# Mutating a Nanobody Against UPF0122 Protein SAMN02746064_00083, One Variant at a Time

The target is UPF0122 protein SAMN02746064_00083, from Eubacteriaceae.

Target sequence: MDKFFEIPILYDYYGDFLTDKQKQAIYFYYNLNYSLAEIGEKMGITRQGVRDTLVRSEEALYNFEEKLKLVEKFNRINKVISDSITGLKKAQDHISDRIAVDEIKKVQAELEGLLEEN

Starting nanobody, numbered sequentially along the chain rather than by an antibody scheme: QVQLQESGGGLVQPGGSLRLSCAASGSDISDKFVGWYRQAPGKQREPVAISLDEDDSIYAEPVKGRFTISRDNAQNKVYLQMNSLKPEDTAVYYCWLLDQEILFFSWGQGTQVTVSS

Modelled complex:
């Protein structure tokens, strides 16, 4: 359903598993929004050849995630970190000891640093 | 500390075959992803193959059908059978191990494969 959003994410994780032609086709279509005809002209192949390349590349990207699950694992880790930050912020609301609050804020800062990603 | 040592590289003619071997120590490979990456001169490292377990493997598209990865969990070794070699397969081949639960990689030192007339 959401190939437009999913394929660029999978490509960021698994694009290096593809051939150079497959990488070009995915990038032109999903990142640069070129038509099949425009991609065919740039790659020196037919419009149907571009479509065939995209279908195979998309299938490969989904299969890599199905087996490796790196996107799923990364998302799960980030959710736990985000939920932990939220929990620590709620705990601060019930604490008046300034030393204790400062220690919680140090942990929050470390967790927020982990959420910064490429 | 995980250590990985590759062997089996060398010079081979186009169309030939080589078998790479990687011995792991400091970690049991049974519950890890293990695999091979390669780096040709002037290029970035690229994946070659991943063994997920004894039954399941993933291949980069350029090598699919020509290369076969396998593992021996009892001996803590991983192998790469390379058939129908082409000049574009010339690279340093690195064994690696991934603890997929914490996303921690370990690398070997590499072994040179040269495919040349």
């Amino acid at each position: 359903m959401d190939k437009f959003f999913e394929i660029p994410i999978l490509y960021d994780y698994y694009g290096d598993f593809l051939t150079d032609k497959q990488k070009q086709a995915i990038y032109f279509y999903y990142n640069l929004n070129y038509s099949l005809a425009e991609i065919g002209e740039k790659m020196g192949i037919t419009r149907q050849g571009v479509r065939d390349t995209l279908v195979r590349s998309e299938e490969a990207l989904y299969n890599f995630e199905e087996k490796l699950k790196l996107v799923e694992k990364f998302n799960r880790i980030n959710k736990v970190i985000s939920d932990s930050i939220t929990g620590l912020k709620k705990a601060q609301d019930h604490i008046s000891d300034r030393i204790a609050v400062d220690e919680i804020k140090k942990v929050q800062a470390e967790l927020e640093g982990l959420l910064e990603e490429n | 500390q995980v250590q990985l040592q590759e062997s089996g590289g060398g010079l081979v003619q186009p169309g030939g075959s080589l078998r790479l071997s990687c011995a792991a120590s400091g970690s049991d490979i049974s519950d890890k992803f293990v695999g091979w990456y390669r780096q040709a001169p002037g290029k970035q490292r690229e994946p070659v193959a991943i063994s997920l377990d004894e039954d399941d493997s993933i291949y980069a598209e350029p090598v699919k059908g020509r290369f076969t990865i396998s593992r021996d969990n009892a001996q803590n070794k991983v192998y790469l059978q390379m058939n129908s070699l082409k000049p574009e397969d010339t690279a340093v081949y690195y064994c690696w191990l991934l603890d997929q639960e914490i996303l921690f990689f370990s690398w070997g030192q590499g072994t040179q494969v040269t495919v040349s007339s």

Every structure and every binding outcome described here was computed, not measured.

## I58F

This variant replaced Ile58, in the nanobody's CDR2 loop, with phenylalanine, and its predicted binding was weaker than the starting design's. Ile58 had been modelled against target residues Phe17, Phe64, Lys67 and Leu68, a largely nonpolar patch. The model could not place the variant reliably, so Phe58's own contacts are unknown. A plausible reason is size: phenylalanine is also nonpolar, but its ring is bulkier than isoleucine's side chain. The starting design remained the running best.

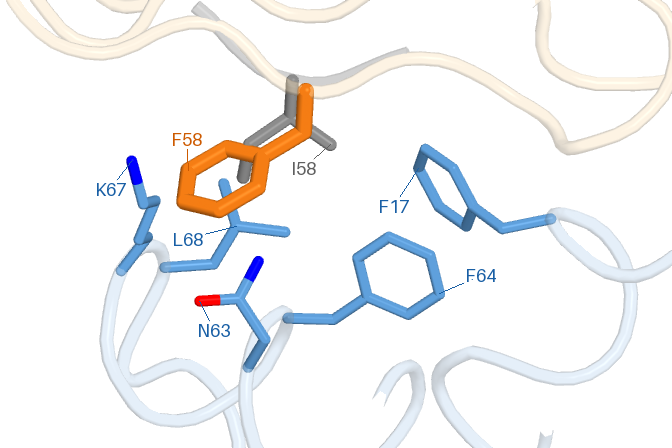
I58F laid onto the earlier design's pose, with the old side chain in gray, the new one in orange and target residues Phe17, Asn63, Phe64, Lys67 and Leu68 in blue. Each close-up shows one of several predicted models, with close polar atoms joined by dashes; only those that persist from model to model count as bonds in the text.

## Y59S and L98W

Two mutations came together here, Y59S in CDR2 and L98W in CDR3, and the pair came out behind in the prediction. Before the change, Tyr59 had only grazed the target's Phe64, and Leu98 had only grazed its Leu70. No trustworthy pose was obtained for the variant. One mutation removed an aromatic ring and the other added one, but nothing separates their effects, and such light starting contacts don't explain the result. Neither mutation was kept.

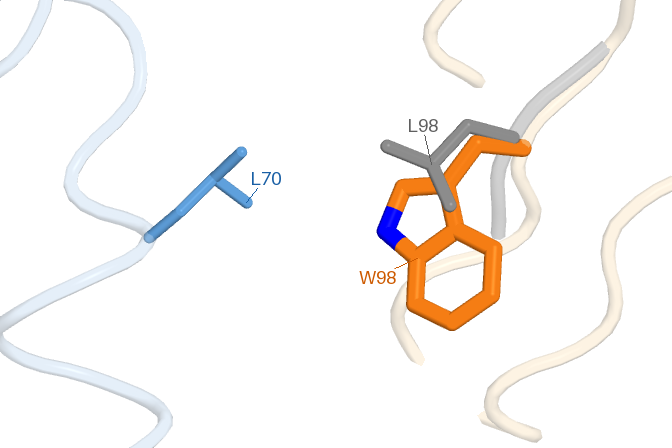
L98W laid onto the earlier design's pose, near target residue Leu70.

## I50W

In CDR2, Ile50 became tryptophan, and predicted affinity was essentially unchanged. Ile50 had rested against the target's Phe17 and Leu68, and in the model Trp50 touched the same two residues. Nearby, the binder's Leu52 also picked up a contact with Leu68. The likely reason for the even result is that one nonpolar side chain replaced another against nonpolar neighbors. With no predicted gain, the running best kept Ile50.

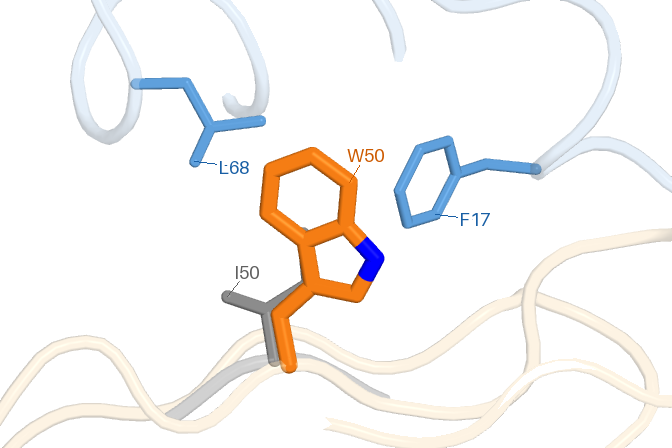
I50W beside target residues Phe17 and Leu68.

## L52W

The same exchange for tryptophan was made two positions along CDR2, at Leu52, and this variant was inferior by the score. Leu52 had lain along the side chain of the target's Lys67. Where Trp52 would go could not be modelled with confidence, so the fate of that contact is uncertain. The inference is that tryptophan's bulk suited this spot poorly. The running best kept Leu52.

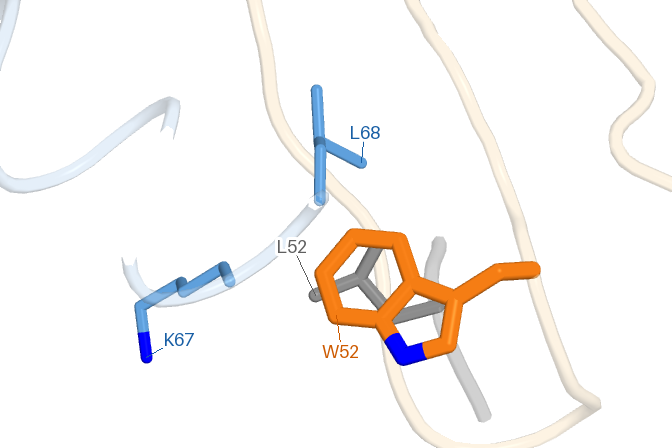
L52W beside target residues Lys67 and Leu68.

## L52V

Here Leu52 was changed to valine, a smaller nonpolar residue, and the mutation was expected to enhance affinity. The contacts don't show why. Leu52 had pressed against the target's Lys67, whereas Val52 touched Lys67 and Leu68 only lightly. On contacts alone, one might have guessed the opposite. L52V was carried forward, making this variant the running best.

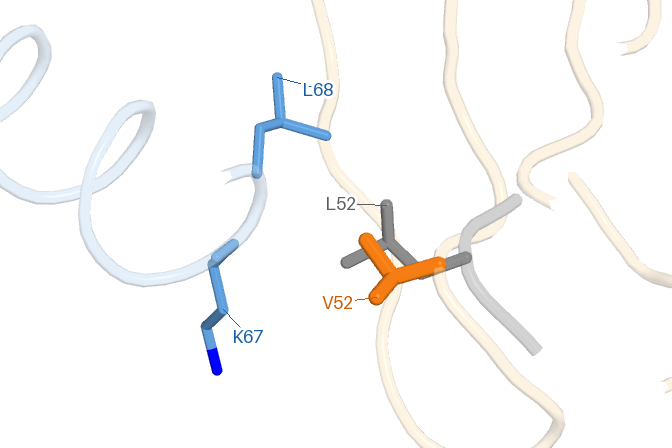
L52V beside target residues Lys67 and Leu68.

## D56Y

Asp56, also in CDR2, was replaced by tyrosine, and predicted affinity was much lower. In the running best, the negatively charged Asp56 formed a salt bridge with the positively charged Lys67 of the target. Tyrosine is normally uncharged, so it cannot replace that attraction, which is the probable reason for the large drop. The variant's own pose was too uncertain to show what Tyr56 did instead. Asp56 stayed in the running best.

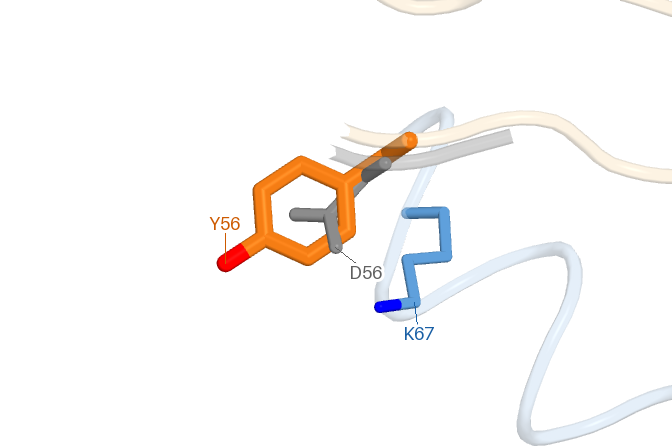
D56Y beside target residue Lys67.

## E101D and L103G

Both mutations in this variant fell in CDR3: E101D, which kept the negative charge on a shorter side chain, and L103G, which removed a side chain altogether. Predicted binding was far weaker. In the running best, Glu101 had no lasting contact with the target, while Leu103 sat against Phe74 and Ile77. Losing that nonpolar contact may have mattered, but the mutations were not tested apart, and the variant had no reliable pose. Neither was adopted.

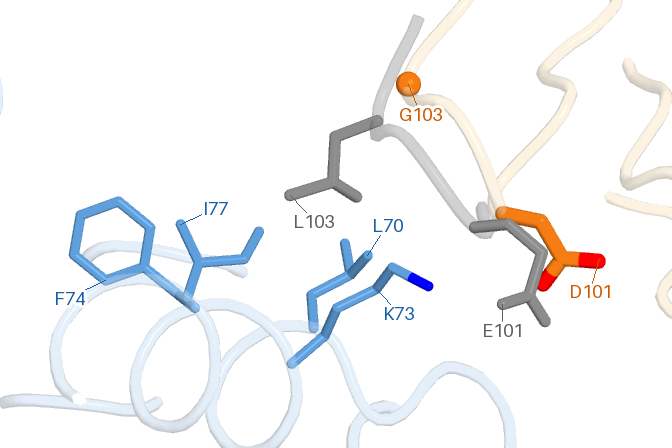
L103G and E101D beside target residues Leu70, Lys73, Phe74 and Ile77.

## D56T, Y59L and L98W

This variant combined D56T and Y59L in CDR2 with L98W in CDR3, and it fell far behind the running best in the prediction. Asp56 had held its salt bridge with the target's Lys67; Tyr59 had skimmed Phe17 and Phe64, and Leu98 had skimmed Leu70. Threonine is uncharged, so the loss of aspartate's charge probably contributed, as D56Y alone had already led to a large predicted drop. What the other two mutations did cannot be told, particularly without a dependable pose. All three were dropped.

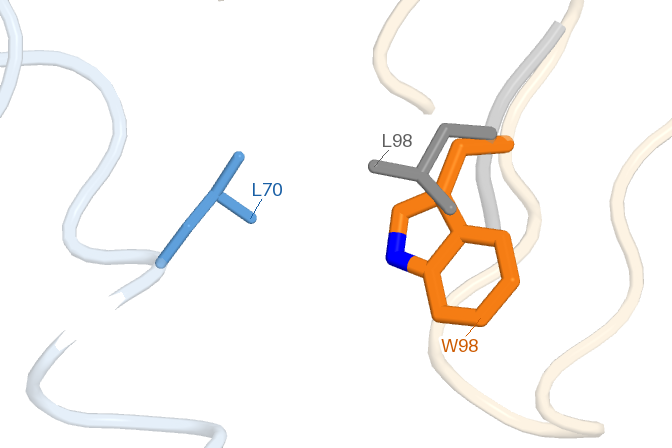
L98W laid onto the earlier design's pose, near target residue Leu70.

## Y59Q, Q100N and L103R

Y59Q in CDR2 was joined by Q100N and L103R in CDR3, and together they were expected to reduce affinity severely. Tyr59 had lightly touched the target's Phe17 and Phe64, Gln100 had lightly touched Lys73, and Leu103 had made the firmer contact, with Phe74 and Ile77. Arginine would have put a positive charge beside those two nonpolar residues, a plausible handicap. Still, the three effects were never separated, and the model was unsure of the pose. The running best was unchanged.

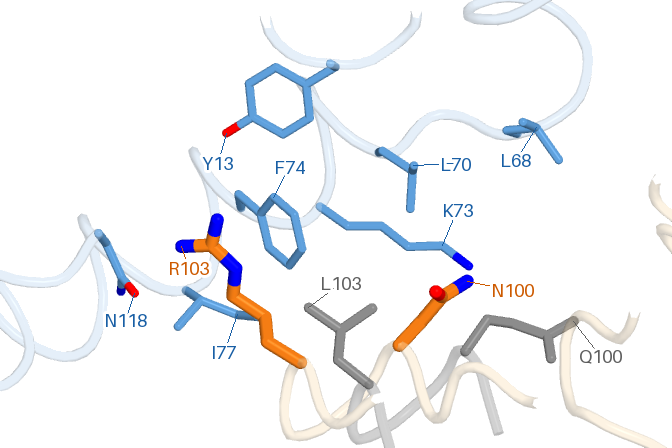
L103R and Q100N with target residues Tyr13, Leu68, Leu70, Lys73, Phe74, Ile77 and Asn118.

## I58V

Ile58 was revisited in CDR2, this time with valine, and predicted binding was stronger. Ile58 had touched the target's Phe17, Phe64, Lys67 and Leu68, and Val58 was modelled touching the same four. The contact list therefore doesn't account for the gain. One inference is that this patch favors a compact nonpolar side chain, which would also fit the poorer showing of phenylalanine. I58V joined L52V in the new running best.

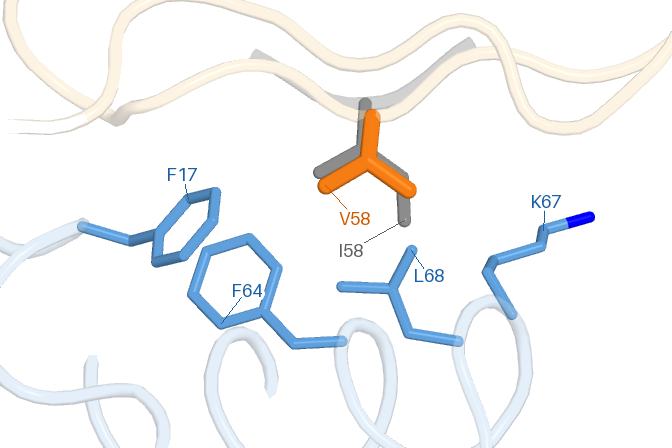
I58V beside target residues Phe17, Phe64, Lys67 and Leu68.

## D56P, Y59H and L103I

Three mutations were made together: D56P and Y59H in CDR2, and L103I in CDR3. By the score, the variant was greatly inferior. Asp56 had both lain against the target's Lys67 and formed a salt bridge with it, Tyr59 had brushed Phe17 and Phe64, and Leu103 had contacted Phe74 and Ile77. Proline carries no charge to offer Lys67, so losing Asp56 was again a likely contributor. The shares of Y59H and L103I remain unknown, as does the variant's true pose. None was carried forward.

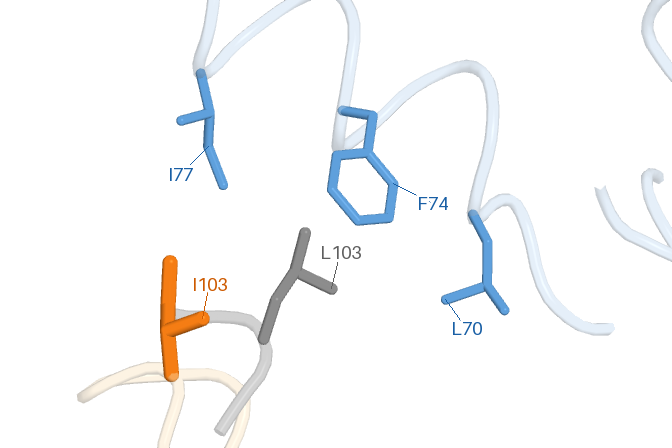
L103I laid onto the earlier design's pose, near target residues Leu70, Phe74 and Ile77.

## V52L

This mutation put leucine back at position 52 in CDR2, now alongside Val58, and the prediction showed no real difference. Val52 had touched the target's Lys67 and Leu68 only lightly, while Leu52 lay more firmly against Lys67. Elsewhere, however, the binder's Gln100 lost its contact with Lys73. These changes may have offset each other. The result also suggests that valine's earlier advantage over leucine depended on the rest of the sequence. The running best kept Val52.

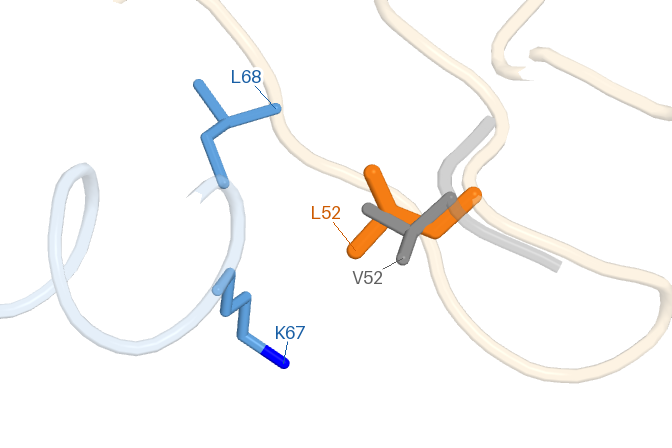
V52L beside target residues Lys67 and Leu68.

## F33L

Phe33, in CDR1, was changed to leucine, and predicted affinity was lower. Both side chains were modelled against the same target residue, Leu68, so the contact survived while the score fell. What leucine lacks is phenylalanine's aromatic ring, and a preference for an aromatic side chain here is a reasonable inference. Phe33 stayed in place.

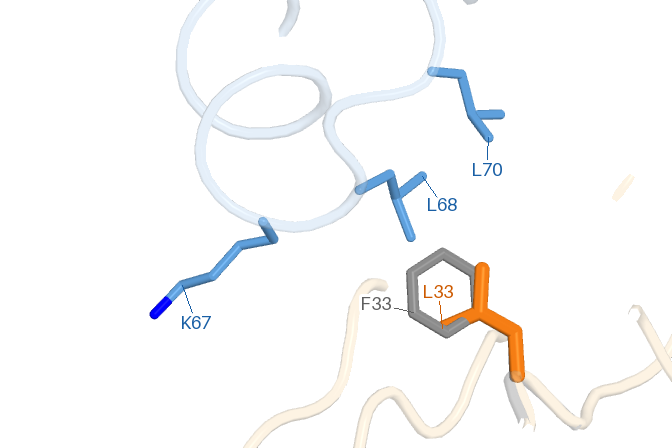
F33L beside target residues Lys67, Leu68 and Leu70.

## F33Y and E101L

This variant paired F33Y in CDR1 with E101L in CDR3, and it came out ahead in the prediction. Tyr33 kept the contact with the target's Leu68, and its side chain added a hydrogen bond to that residue's backbone. Leu101 gave up the salt bridge Glu101 had made with Lys73, and only grazed Ile77, while the binder's Leu103 gained a contact with Lys73. Tyrosine's polar hydroxyl on an aromatic ring may have helped, but the two mutations were not separated. Both were carried forward.

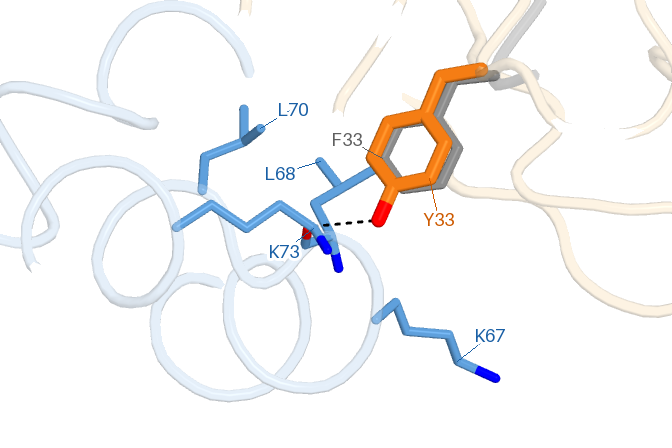
F33Y beside target residues Lys67, Leu68, Leu70 and Lys73.

## V34A, F104I and F105G

Three mutations arrived at once, V34A in CDR1 and F104I and F105G in CDR3, and predicted affinity was higher. Neither Val34 nor Phe104 had a lasting contact with the target, and their replacements made none either. Phe105 had lightly touched Phe74, a contact that glycine gave up. Nothing at the interface explains the improvement, and no single mutation can claim it. All three entered the running best.

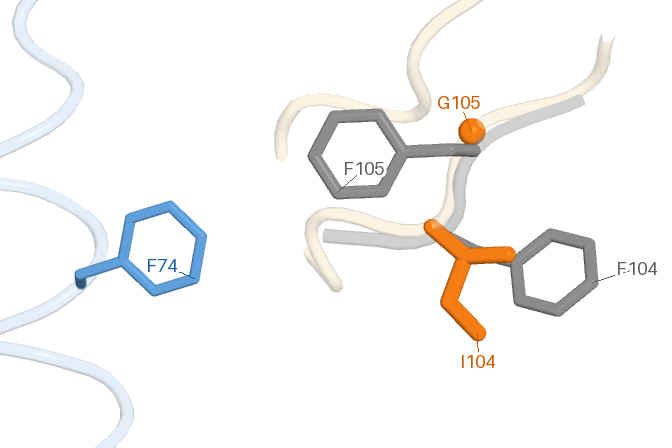
F105G and F104I near target residue Phe74.

## D31G and V52I

D31G in CDR1 was combined with V52I in CDR2, and predicted binding stayed about level. Position 31 had no steady contact with the target before or after losing its charge. Val52 had lain against Lys67, and Ile52 reached both Lys67 and Leu68. That extra contact brought no visible benefit, perhaps because valine and isoleucine are so alike in their chemistry. The running best kept Asp31 and Val52.

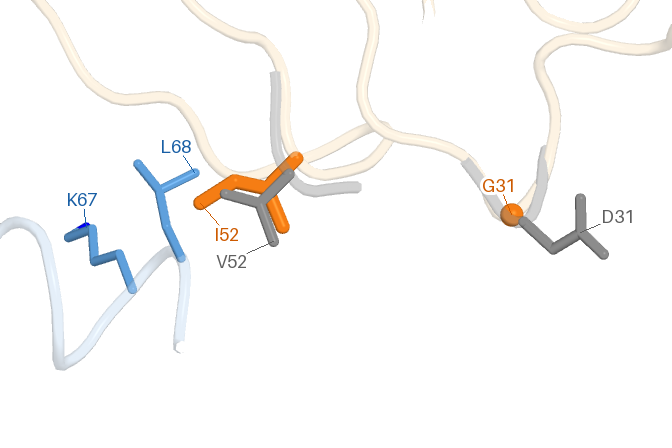
V52I and D31G with target residues Lys67 and Leu68.

## Q100E and L103Y

Two CDR3 mutations, Q100E and L103Y, were made together, and predicted binding was weaker. Gln100 had hydrogen-bonded to the target's Lys73 and rested against it; Glu100 had no steady contact. That is surprising, since glutamate's negative charge might be expected to attract a lysine. Tyr103 kept Leu103's contacts with Lys73 and Ile77 but lost the one with Phe74. The lost contacts fit the decline without showing which mutation mattered more. Neither was kept.

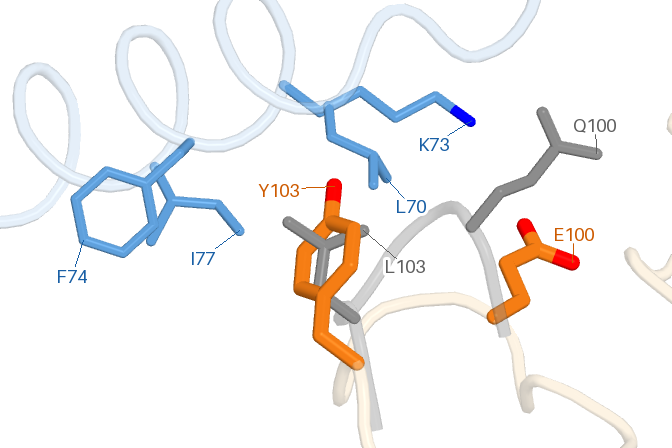
L103Y and Q100E beside target residues Leu70, Lys73, Phe74 and Ile77.

## I50Q and V52Y

Both mutations here lay in CDR2, I50Q and V52Y, and the variant was expected to bind far less tightly than the running best. Ile50 had sat against the target's Phe17 and Leu68, and Val52 against Lys67. Glutamine is polar and so a doubtful partner for Phe17 and Leu68, though the pair was not split to test this. With no confident placement, the new contacts cannot be described. Ile50 and Val52 remained.

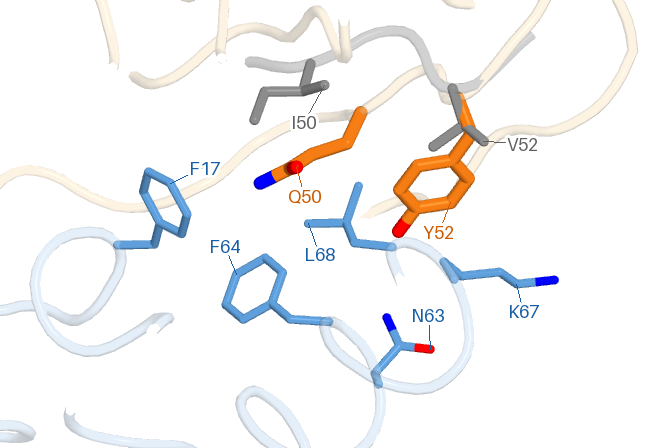
V52Y and I50Q with target residues Phe17, Asn63, Phe64, Lys67 and Leu68.

## The final design

The best design overall was the variant that introduced V34A, F104I and F105G on top of L52V, I58V, F33Y and E101L. Its predicted binding was far stronger than the starting design's, and its modelled interface was confident.

Final nanobody sequence: QVQLQESGGGLVQPGGSLRLSCAASGSDISDKYAGWYRQAPGKQREPVAISVDEDDSVYAEPVKGRFTISRDNAQNKVYLQMNSLKPEDTAVYYCWLLDQLILIGSWGQGTQVTVSS

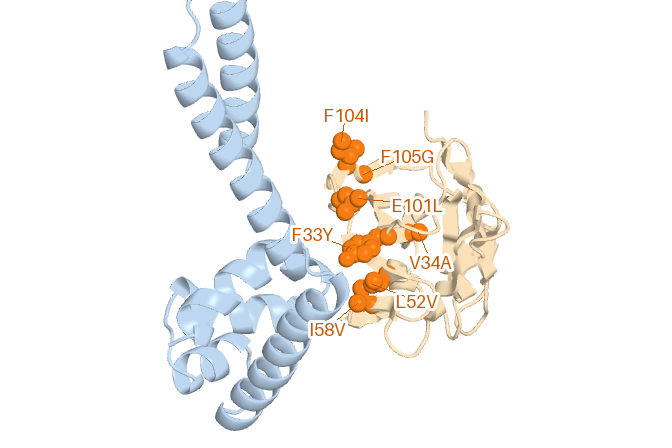
The whole final complex, with the target in pale blue, the nanobody in pale orange and the side chains that differ from the start as orange spheres.

## What this target wants from a binder

The predictions favor a binder that meets a largely helical surface where nonpolar residues (Phe17, Phe64, Leu68, Phe74 and Ile77) lie among lysines (Lys67 and Lys73).

The clearest lesson is at position 56. Aspartate forms a salt bridge with Lys67, and every variant without it was predicted to be far worse, including the one in which it alone changed. Keep a negative charge there.

Around it, CDR2 should stay nonpolar and mostly compact. Position 58 favored valine over isoleucine, and phenylalanine scored worse. Position 52 accepted valine, leucine or isoleucine, with valine's edge depending on context, but tryptophan did poorly. Position 50 accepted isoleucine or tryptophan against Phe17 and Leu68; glutamine appeared only in a much poorer pair.

In CDR1, position 33 favored an aromatic side chain over leucine. Tyrosine can also hydrogen-bond to the backbone of Leu68, though its benefit was never separated from that of E101L.

In CDR3, Leu103 contacts Lys73, Phe74 and Ile77, and Gln100 hydrogen-bonds to Lys73. Every variant that altered either was predicted to be worse, but always in combination, so keeping both is prudent rather than proven. The salt bridge from Glu101 to Lys73 seems dispensable, since the design improved without it.

Framework residues Pro47, Ala60, Glu61 and Pro62 cover Phe17 and its surroundings, with the backbone of Glu61 bonded to that of Phe17. They were never mutated, so their importance is inferred from contacts alone.

What to avoid, then, is losing the charge at 56, placing bulky aromatics at 52 or 58, and giving up the aromatic ring at 33. The gain from V34A, F104I and F105G is a reminder that contacts don't explain every predicted improvement.